Nanobody variants against a Sce7726 family protein

The target is a Sce7726 family protein from Curtobacterium.

Target sequence: MAACCPDASEDAHSRDRDRVRMTAIAPSMAASERSAGTTDADLRAALLSQLARARRQQYIVEEMGIAGEARVDVALIGDHLHGFEIKSERDSLRRLPTQVEVYSRVFDYVTLVVDTRHLDGARRIIPDWWGVTEARTTRSGMRLVRRSQARRNRTLDPWYLTSLLWRDEALEVLALLGSDRGMRSKNGTQLRRALVEQASTNALRDAVRSRLQLRRDWRPAAQ

Starting nanobody, numbered sequentially along the chain: QWQLVESGGGLVQAGGSLRLSCTASGFTNPPPLMGWYRQTAGNEREWVAFITSKGKPFYADSVKGRFTISRDNAKNTVYLQMNSLKPEDTAVYYCAAFQRRLVGGPSILLAYWGQGTPVTVSS

A model of the two together, with the target as the first chain:
């Protein structure tokens, strides 16, 4: 049975509203369904499939919160911290400047995955070291085309890096640094301050990356 | 416990067809991605095709137009129809499922693998 291909290609003149833009049918209370149209879901699926192809010993995490200030669409946690932001056809670029500020403080690499319609606008907002992958919609499906390679971030912020750790992880890192004496009674902010004082930015990045790779279950971002 | 069970591999002449299937058990919800990789001796696994829970397929360039991936979410089963097979398609084919952990926040996409099913395409 090969009915999937002909049926999909012949829907061009059918009820376009019924296929993918039926907001009233999709119970919009689910955040993912309300925040992403069919195009956003297709772009995310294409990105995830691309990352899964390159998978080795890395974790793929969706919706990773950063310092309570932003939430990256996808993070690849491996030898480096690599953030991926998605801007689908229907997305606004309004939040992108803020996302640039926040993501650029914690990721070793950032790649923007952007619909063709937003490519030029997004390039004027993001720094040159961010990678750019263009998402094109064709009759046969979504295609991702690399426009520029992400380069290594040189603006990591140690305070923002510590925001990625849960309290118990911050304490574990302090212990590995030999600096956990008297710290078990401290609150999260005090532990993060100690980390910034006791370790270089590169040591913090390495410790954060290592701890994130050990997680089995992820907690909500407001930790 | 998660399991992936593949079937449908075997020996076939060049130009022939095979249909692989893979059933995933132990998942509460359909995995967002399922698909196939293949591996020849001495090489890393090569991606072949993925299909989303909504039925959107993705293919490697080397198989596009010859292979068709499909999915039955009710059975958590994915199929790979392989037509116009070539000797270079000879490999062990691995099913893969990529599942979210549902913990009410950020979610890891975890990879699960089958044991592989050999496919040999004779010239």
């Amino acid at each position: 049975m090969a009915a999937c291909c002909p049926d999909a290609s012949e829907d061009a003149h059918s009820r376009d509203r019924d296929r993918v833009r039926m907001t009233a049918i999709a119970p919009s209370m689910a955040a993912s369904e309300r925040s992403a149209g069919t195009t956003d879901a297709d772009l995310r699926a294409a990105l995830l499939s691309q990352l899964a192809r390159a998978r080795r010993q890395q974790y793929i995490v969706e919706e990773m919160g950063i310092a309570g200030e932003a939430r990256v669409d996808v993070a690849l946690i491996g030898d480096h911290l690599h953030g991926f932001e998605i801007k689908s056809e229907r997305d606004s670029l309004r939040r992108l400047p803020t996302q640039v500020e926040v993501y650029s403080r914690v990721f070793d690499y950032v790649t923007l995955v952007v619909d063709t319609r937003h490519l030029d606008g997004a390039r004027r907002i993001i720094p040159d070291w961010w990678g750019v992958t263009e998402a094109r919609t064709t009759r046969s499906g979504m295609r991702l085309v690399r426009r520029s390679q992400a380069r290594r971030n040189r603006t990591l912020d140690p305070w923002y890096l510590t925001s990625l750790l849960w309290r118990d992880e911050a304490l574990e890192v302090l212990a590995l640094l030999g600096s956990d004496r008297g710290m078990r009674s401290k609150n999260g902010t005090q532990l993060r301050r100690a980390l910034v004082e006791q370790a270089s930015t590169n040591a913090l990045r390495d410790a954060v990356r290592s701890r994130l790779q050990l997680r089995r279950d992820w907690r909500p971002a407001a930790q | 416990q998660w399991q992936l069970v593949e079937s449908g591999g075997g020996l076939v002449q060049a130009g022939g067809s095979l249909r692989l299937s893979c059933t995933a058990s132990g998942f509460t919800n359909p995995p967002p991605l399922m698909g196939w990789y293949r591996q020849t001796a001495g090489n890393e696994r090569e991606w072949v095709a993925f299909i989303t829970s909504k039925g959107k397929p993705f293919y490697a360039d080397s198989v596009k137009g010859r292979f068709t991936i499909s999915r039955d979410n009710a059975k958590n089963t994915v199929y790979l129809q392989m037509n116009s097979l070539k000797p270079e398609d000879t490999a062990v084919y691995y099913c893969a499922a990529f599942q979210r952990r549902l913990v009410g926040g950020p979610s890891i996409l975890l990879a699960y693998w089958g044991q592989g099913t050999p496919v040999t395409v004779s010239s």

All structures and binding effects here are computed predictions, not experimental measurements.

Problem: The binder's K56, in CDR2, forms a salt bridge with target D42. Gain, loss or no change from K56L?

Solution: A predicted gain, and K56L is carried forward. The leucine has no steady partner, and the binder shifts so that its L109 leaves target L48. These contacts do not explain the improvement.

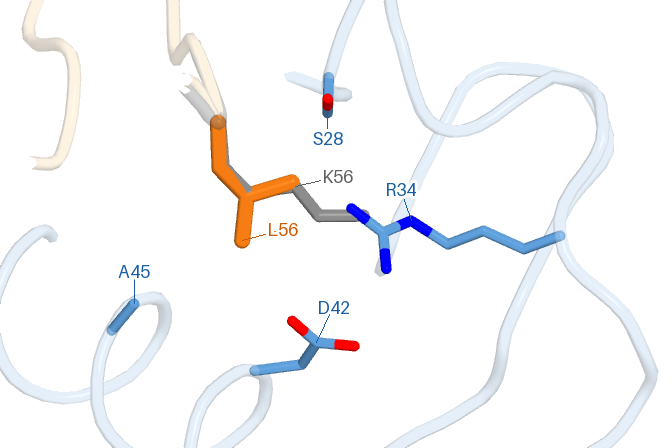
K56L near target D42 and A45, with the old binder laid onto the new pose, the old side chain gray, the new one orange and target residues blue. Throughout, dashed lines are the polar contacts of just the one model drawn; a bond that most other predictions lack is treated as absent in the text.

Problem: In CDR3, L110 rests against target P6. Assume L110I were introduced. Is binding predicted to drop?

Solution: No, it is predicted to stay about level, and L110 remains. The isoleucine makes no lasting contact, which suggests that touching P6 is worth little.

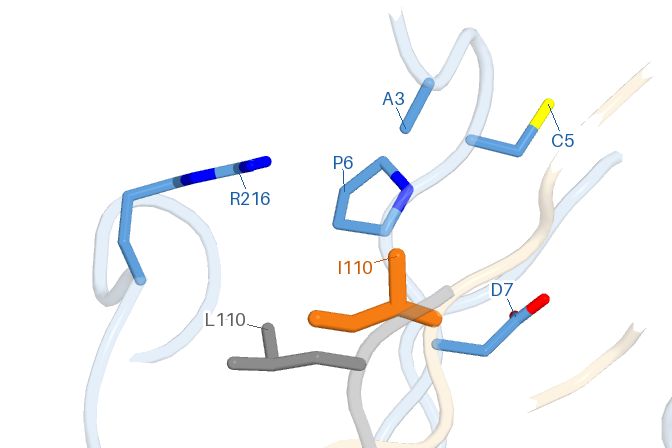
L110I beside target C5, P6 and D7.

Problem: In CDR3, R101 forms a salt bridge with target D217, and P106 lies against target W218. Could you tell me whether R101L/P106R improves affinity?

Solution: No, predicted affinity drops sharply. L101 reaches W218, but the salt bridge is gone. R106 meets target V61 and M64 while bringing its positive charge close to target R215. Lost attraction and new repulsion may both contribute.

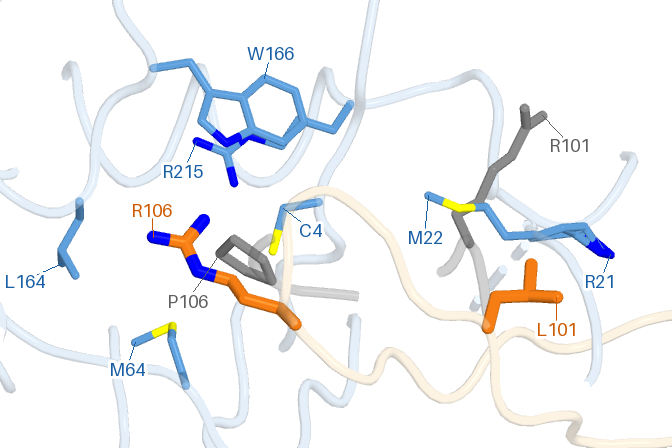
R101L/P106R with target M64, W166 and R215.

Problem: Binder L56 has no steady partner, while R100 in CDR3 forms a salt bridge with target E62. Gain, loss or no change from L56D/R100F?

Solution: A large predicted loss. D56 sits near target D42, another negative charge. F100 lies against target L48 and E62 but cannot pair with the acid, and binder R101 loses its own salt bridge. Either mutation could be responsible.

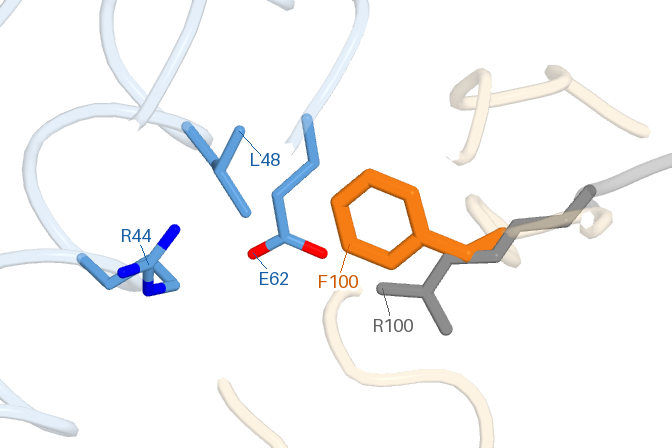
R100F among target R44, L48 and E62.

Problem: P57 in CDR2 only grazes target A26 and P27, and binder P106 leans on target W218. Assume P57Y/P106Y were introduced. Is binding predicted to drop?

Solution: No, it is predicted to rise, and both mutations join the best design so far. Y57 has no steady contact, while Y106 spreads across target I25, V61, M64 and W218. Binder R101 trades its salt bridge for hydrogen bonds to the backbone of target D217 and R219, and binder W2 reaches target Q223. The shifted pose may help, but neither tyrosine can be credited alone.

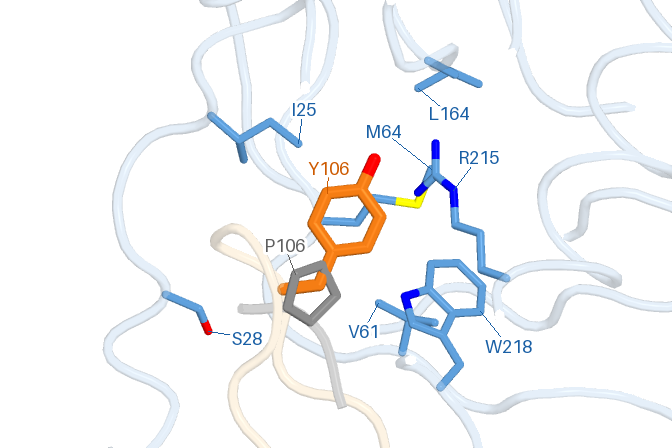
P106Y with target I25, V61, M64 and W218.

Problem: In CDR3, F98 sits against target A52, and L110 now lies along target W218, R219 and P220. Would you tell me whether F98L/L110K improves affinity?

Solution: No, modelled affinity falls steeply. L98 hardly reaches A52, and K110 only brushes target P6. The recently gained contacts of binder W2 and R101 disappear too. A smaller side chain at 98 and a charged one at 110 plausibly loosen the hydrophobic packing.

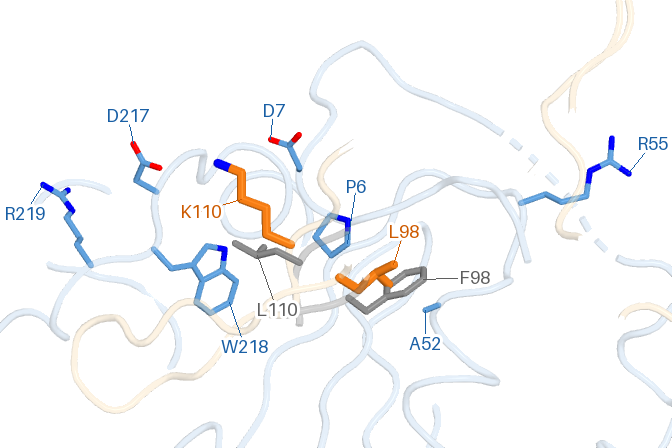
F98L/L110K with target P6, A52, W218 and R219.

Problem: Binder F98 touches target A52, and binder R101 hydrogen-bonds to the backbone of target D217 and R219. Gain, loss or no change from F98W/R101I?

Solution: A predicted loss. W98 still meets A52, but I101 finds no regular partner, and binder I108 slips off target V61. Isoleucine's side chain cannot donate hydrogen bonds, which may explain the drop, though the bulkier tryptophan could also disturb the fit.

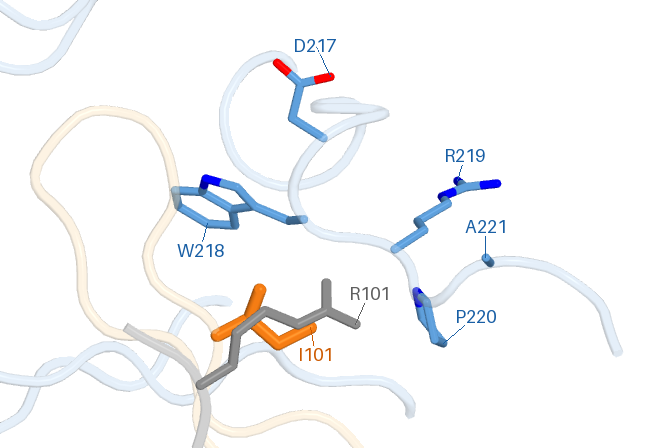
R101I beside target D217, W218 and R219.

Problem: F58 in CDR2 lies against A46 and S49 on a target helix. Assume F58I were introduced. Is binding predicted to drop?

Solution: Yes, it is predicted to drop a long way. I58 touches target I25 in place of the helix. As the only mutation, it accounts for the loss. A flat ring probably covers those small helix residues in a way that a shorter, branched side chain cannot.

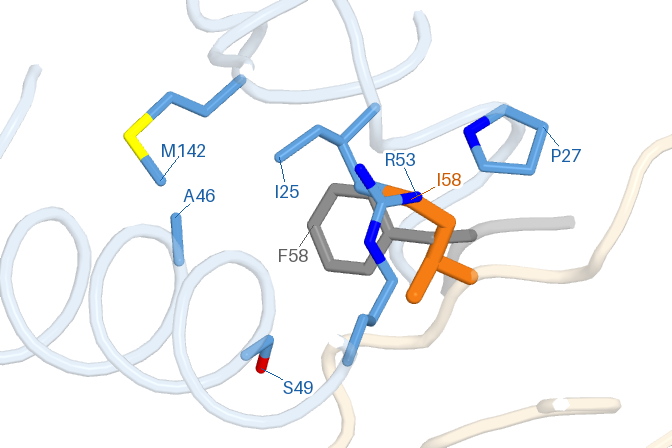
F58I with target I25, A46 and S49.

Problem: Binder Y106 covers target I25, V61, M64 and W218. Further along CDR3, L109 nestles against target L48 and I60 and shares a backbone hydrogen bond with I60. Can you say whether Y106P/L109Q improves affinity?

Solution: No, predicted affinity is far lower. The binder cannot be placed reliably, so there are no new contacts to read. Earlier designs docked with proline at 106, so suspicion falls on putting a polar glutamine against a hydrophobic patch, though this trial does not isolate it.

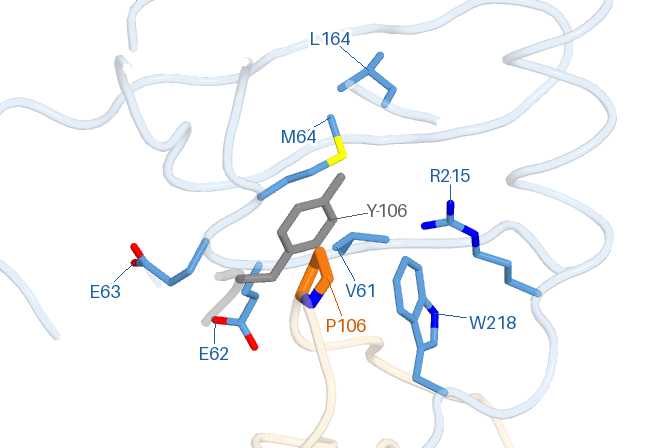
Y106P near target V61, M64 and W218.

Problem: Binder R100 lies against target E62 and pairs with its charge. Gain, loss or no change from R100A?

Solution: A large predicted loss. Alanine scarcely reaches E62, and as the binder shifts, its W2 loses target Q223 and its R101 loses its hydrogen bonds to the target backbone. New contacts with target C5 and P6 do not compensate. The salt bridge likely helps hold CDR3 in position.

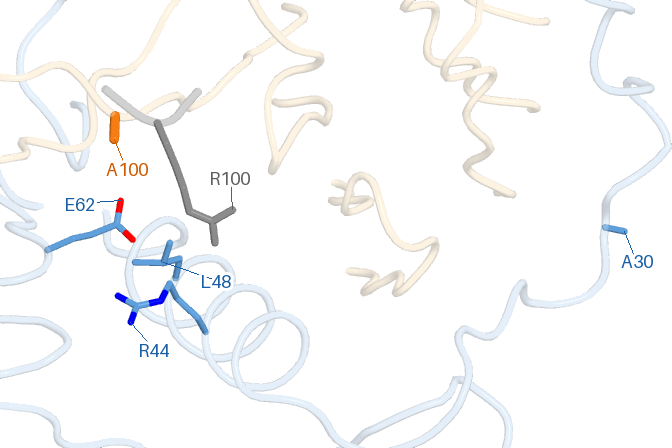
R100A among target R44, L48 and E62.

Problem: In the best design so far, L56 rests on target D42, while L109 contacts target L48 and I60. Assume L56K/L109Q were introduced. Is binding predicted to drop?

Solution: Yes, a severe drop is predicted, and no dependable binding arrangement emerges. The starting design docked with lysine at 56, and both variants carrying L109Q fail in the same way. That strengthens the inference that position 109 needs a hydrophobic side chain.

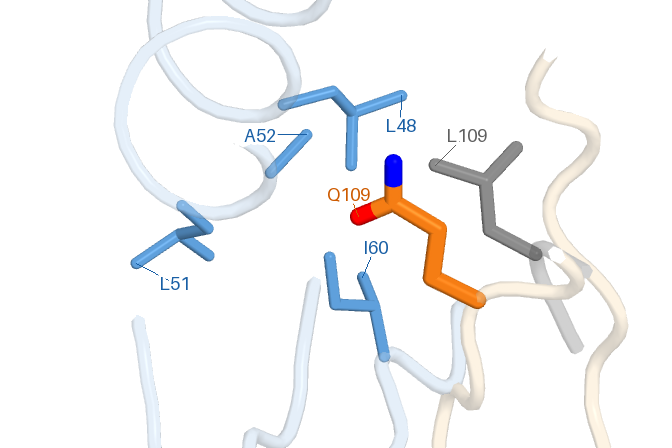
L109Q near target L48, L51 and I60, with the variant laid onto the earlier design's pose.

Problem: In CDR3, V103 touches target D217 and W218, and S107 sits against target E62, bonded backbone to backbone. Could you tell me whether V103E/S107D improves affinity?

Solution: No, computed affinity drops heavily. D107 keeps the contacts with E62, but E103 retains only W218, and binder R101 and L110 both let go of target R219. Adding acids near the target's acidic E62 and D217 is probably unfavorable, although the two effects cannot be separated.

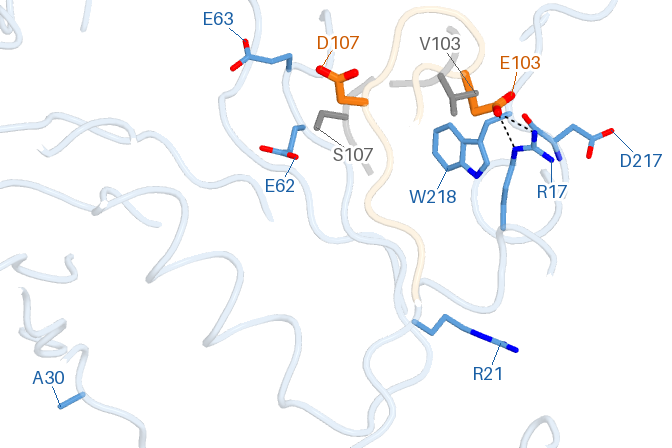
V103E/S107D with target E62, E63, D217 and W218.

Problem: K54 in CDR2 has no consistent contact, whereas binder Y106 spans target I25, V61, M64 and W218. Gain, loss or no change from K54S/Y106A?

Solution: A predicted gain, and both mutations are kept. S54 lightly touches target D42, and A106 only skims the target strand from V61 to M64. Such faint contacts do not explain the gain, but the tyrosine's broad packing appears to be dispensable.

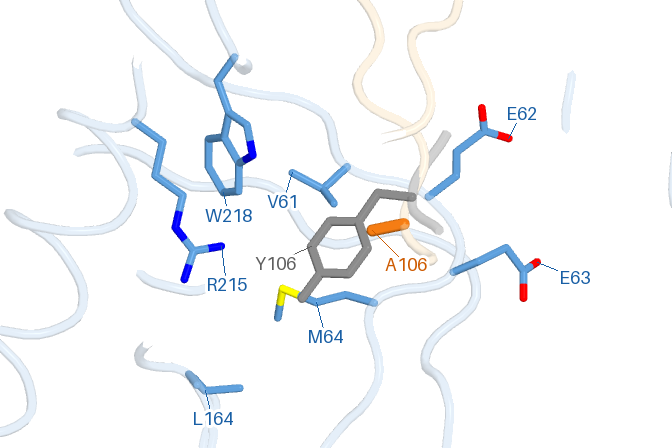
Y106A beside target V61, E62, E63 and M64.

Problem: Binder Y57 now leans on target I25, and binder R100 keeps its salt bridge with target E62. Assume Y57D/R100G were introduced. Is binding predicted to drop?

Solution: Yes, it is predicted to drop. Neither new residue holds a contact, and CDR3 picks up target C5 and P6 while its L109 leaves target L48. Losing the salt bridge is a likely cause, given R100A, and removing the ring at 57 may add to it.

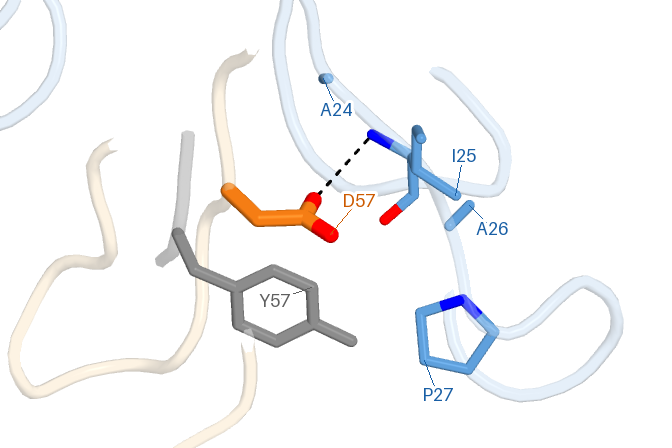
Y57D near target A24, I25, A26 and P27.

Problem: Binder Y57 touches target I25, and its neighbor F58 covers target A46 and S49. Would you tell me whether Y57P/F58L improves affinity?

Solution: No, predicted affinity drops. P57 has no stable contact, L58 just grazes S49, and binder L56 comes away from target D42. This fits the preference for a ring at 58 suggested by F58I, though the proline may share responsibility.

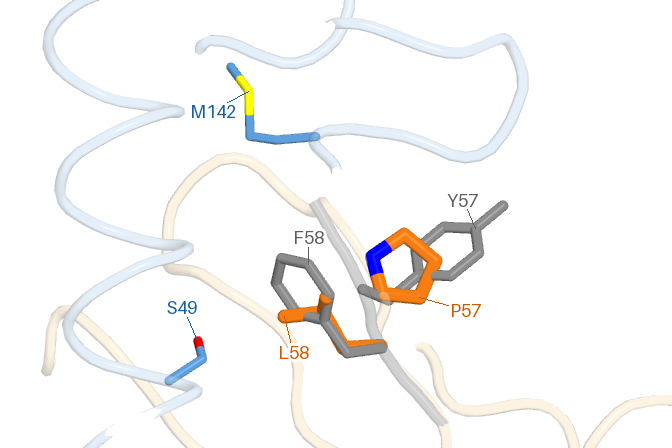
Y57P/F58L near target S49 and M142, with the old binder laid onto the new pose.

The best design overall carries K54S/K56L/P57Y/P106A and is predicted to bind far better than the starting nanobody.

Final sequence: QWQLVESGGGLVQAGGSLRLSCTASGFTNPPPLMGWYRQTAGNEREWVAFITSSGLYFYADSVKGRFTISRDNAKNTVYLQMNSLKPEDTAVYYCAAFQRRLVGGASILLAYWGQGTPVTVSS

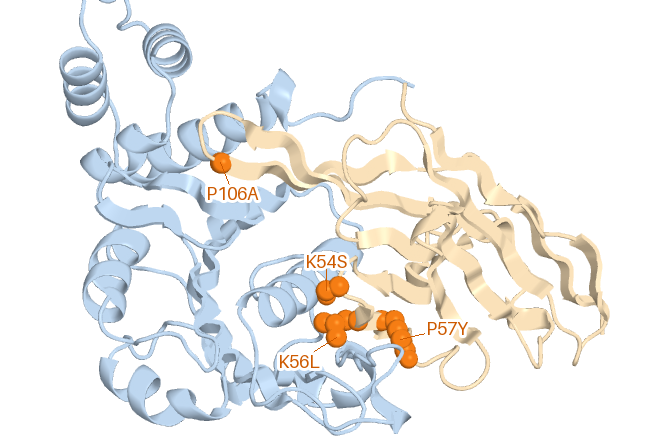
The final complex, with the target pale blue, the binder pale orange and the side chains that differ from the start as orange spheres.

Against this target, the predictions favor a CDR3 fastened to the strand around target I60 and E62. Binder S107 and L109 supply backbone hydrogen bonds, arginine at 100 pairs with E62, and leucine at 109 covers target L48 and I60. They also favor phenylalanine at binder position 58, over target A46 and S49, with binder F50 and F98 meeting the same helix at A52. The evidence is most direct for R100 and F58, each of which is mutated alone.

Paired mutations suggest keeping a hydrogen bond donor such as arginine at binder position 101 and hydrophobic side chains at 103 and 110, facing the target stretch from D217 to P220. Leucine is preferred to lysine at 56, and the best design has serine at 54, tyrosine at 57 and just an alanine at 106.

The predictions disfavor variants that bring like charges together, whether through acids at binder positions 56, 103 and 107 or arginine at 106. They also argue against polar replacements for the binder's leucines at 109 and 110, losing its ring at 58, and giving up its salt bridge at 100.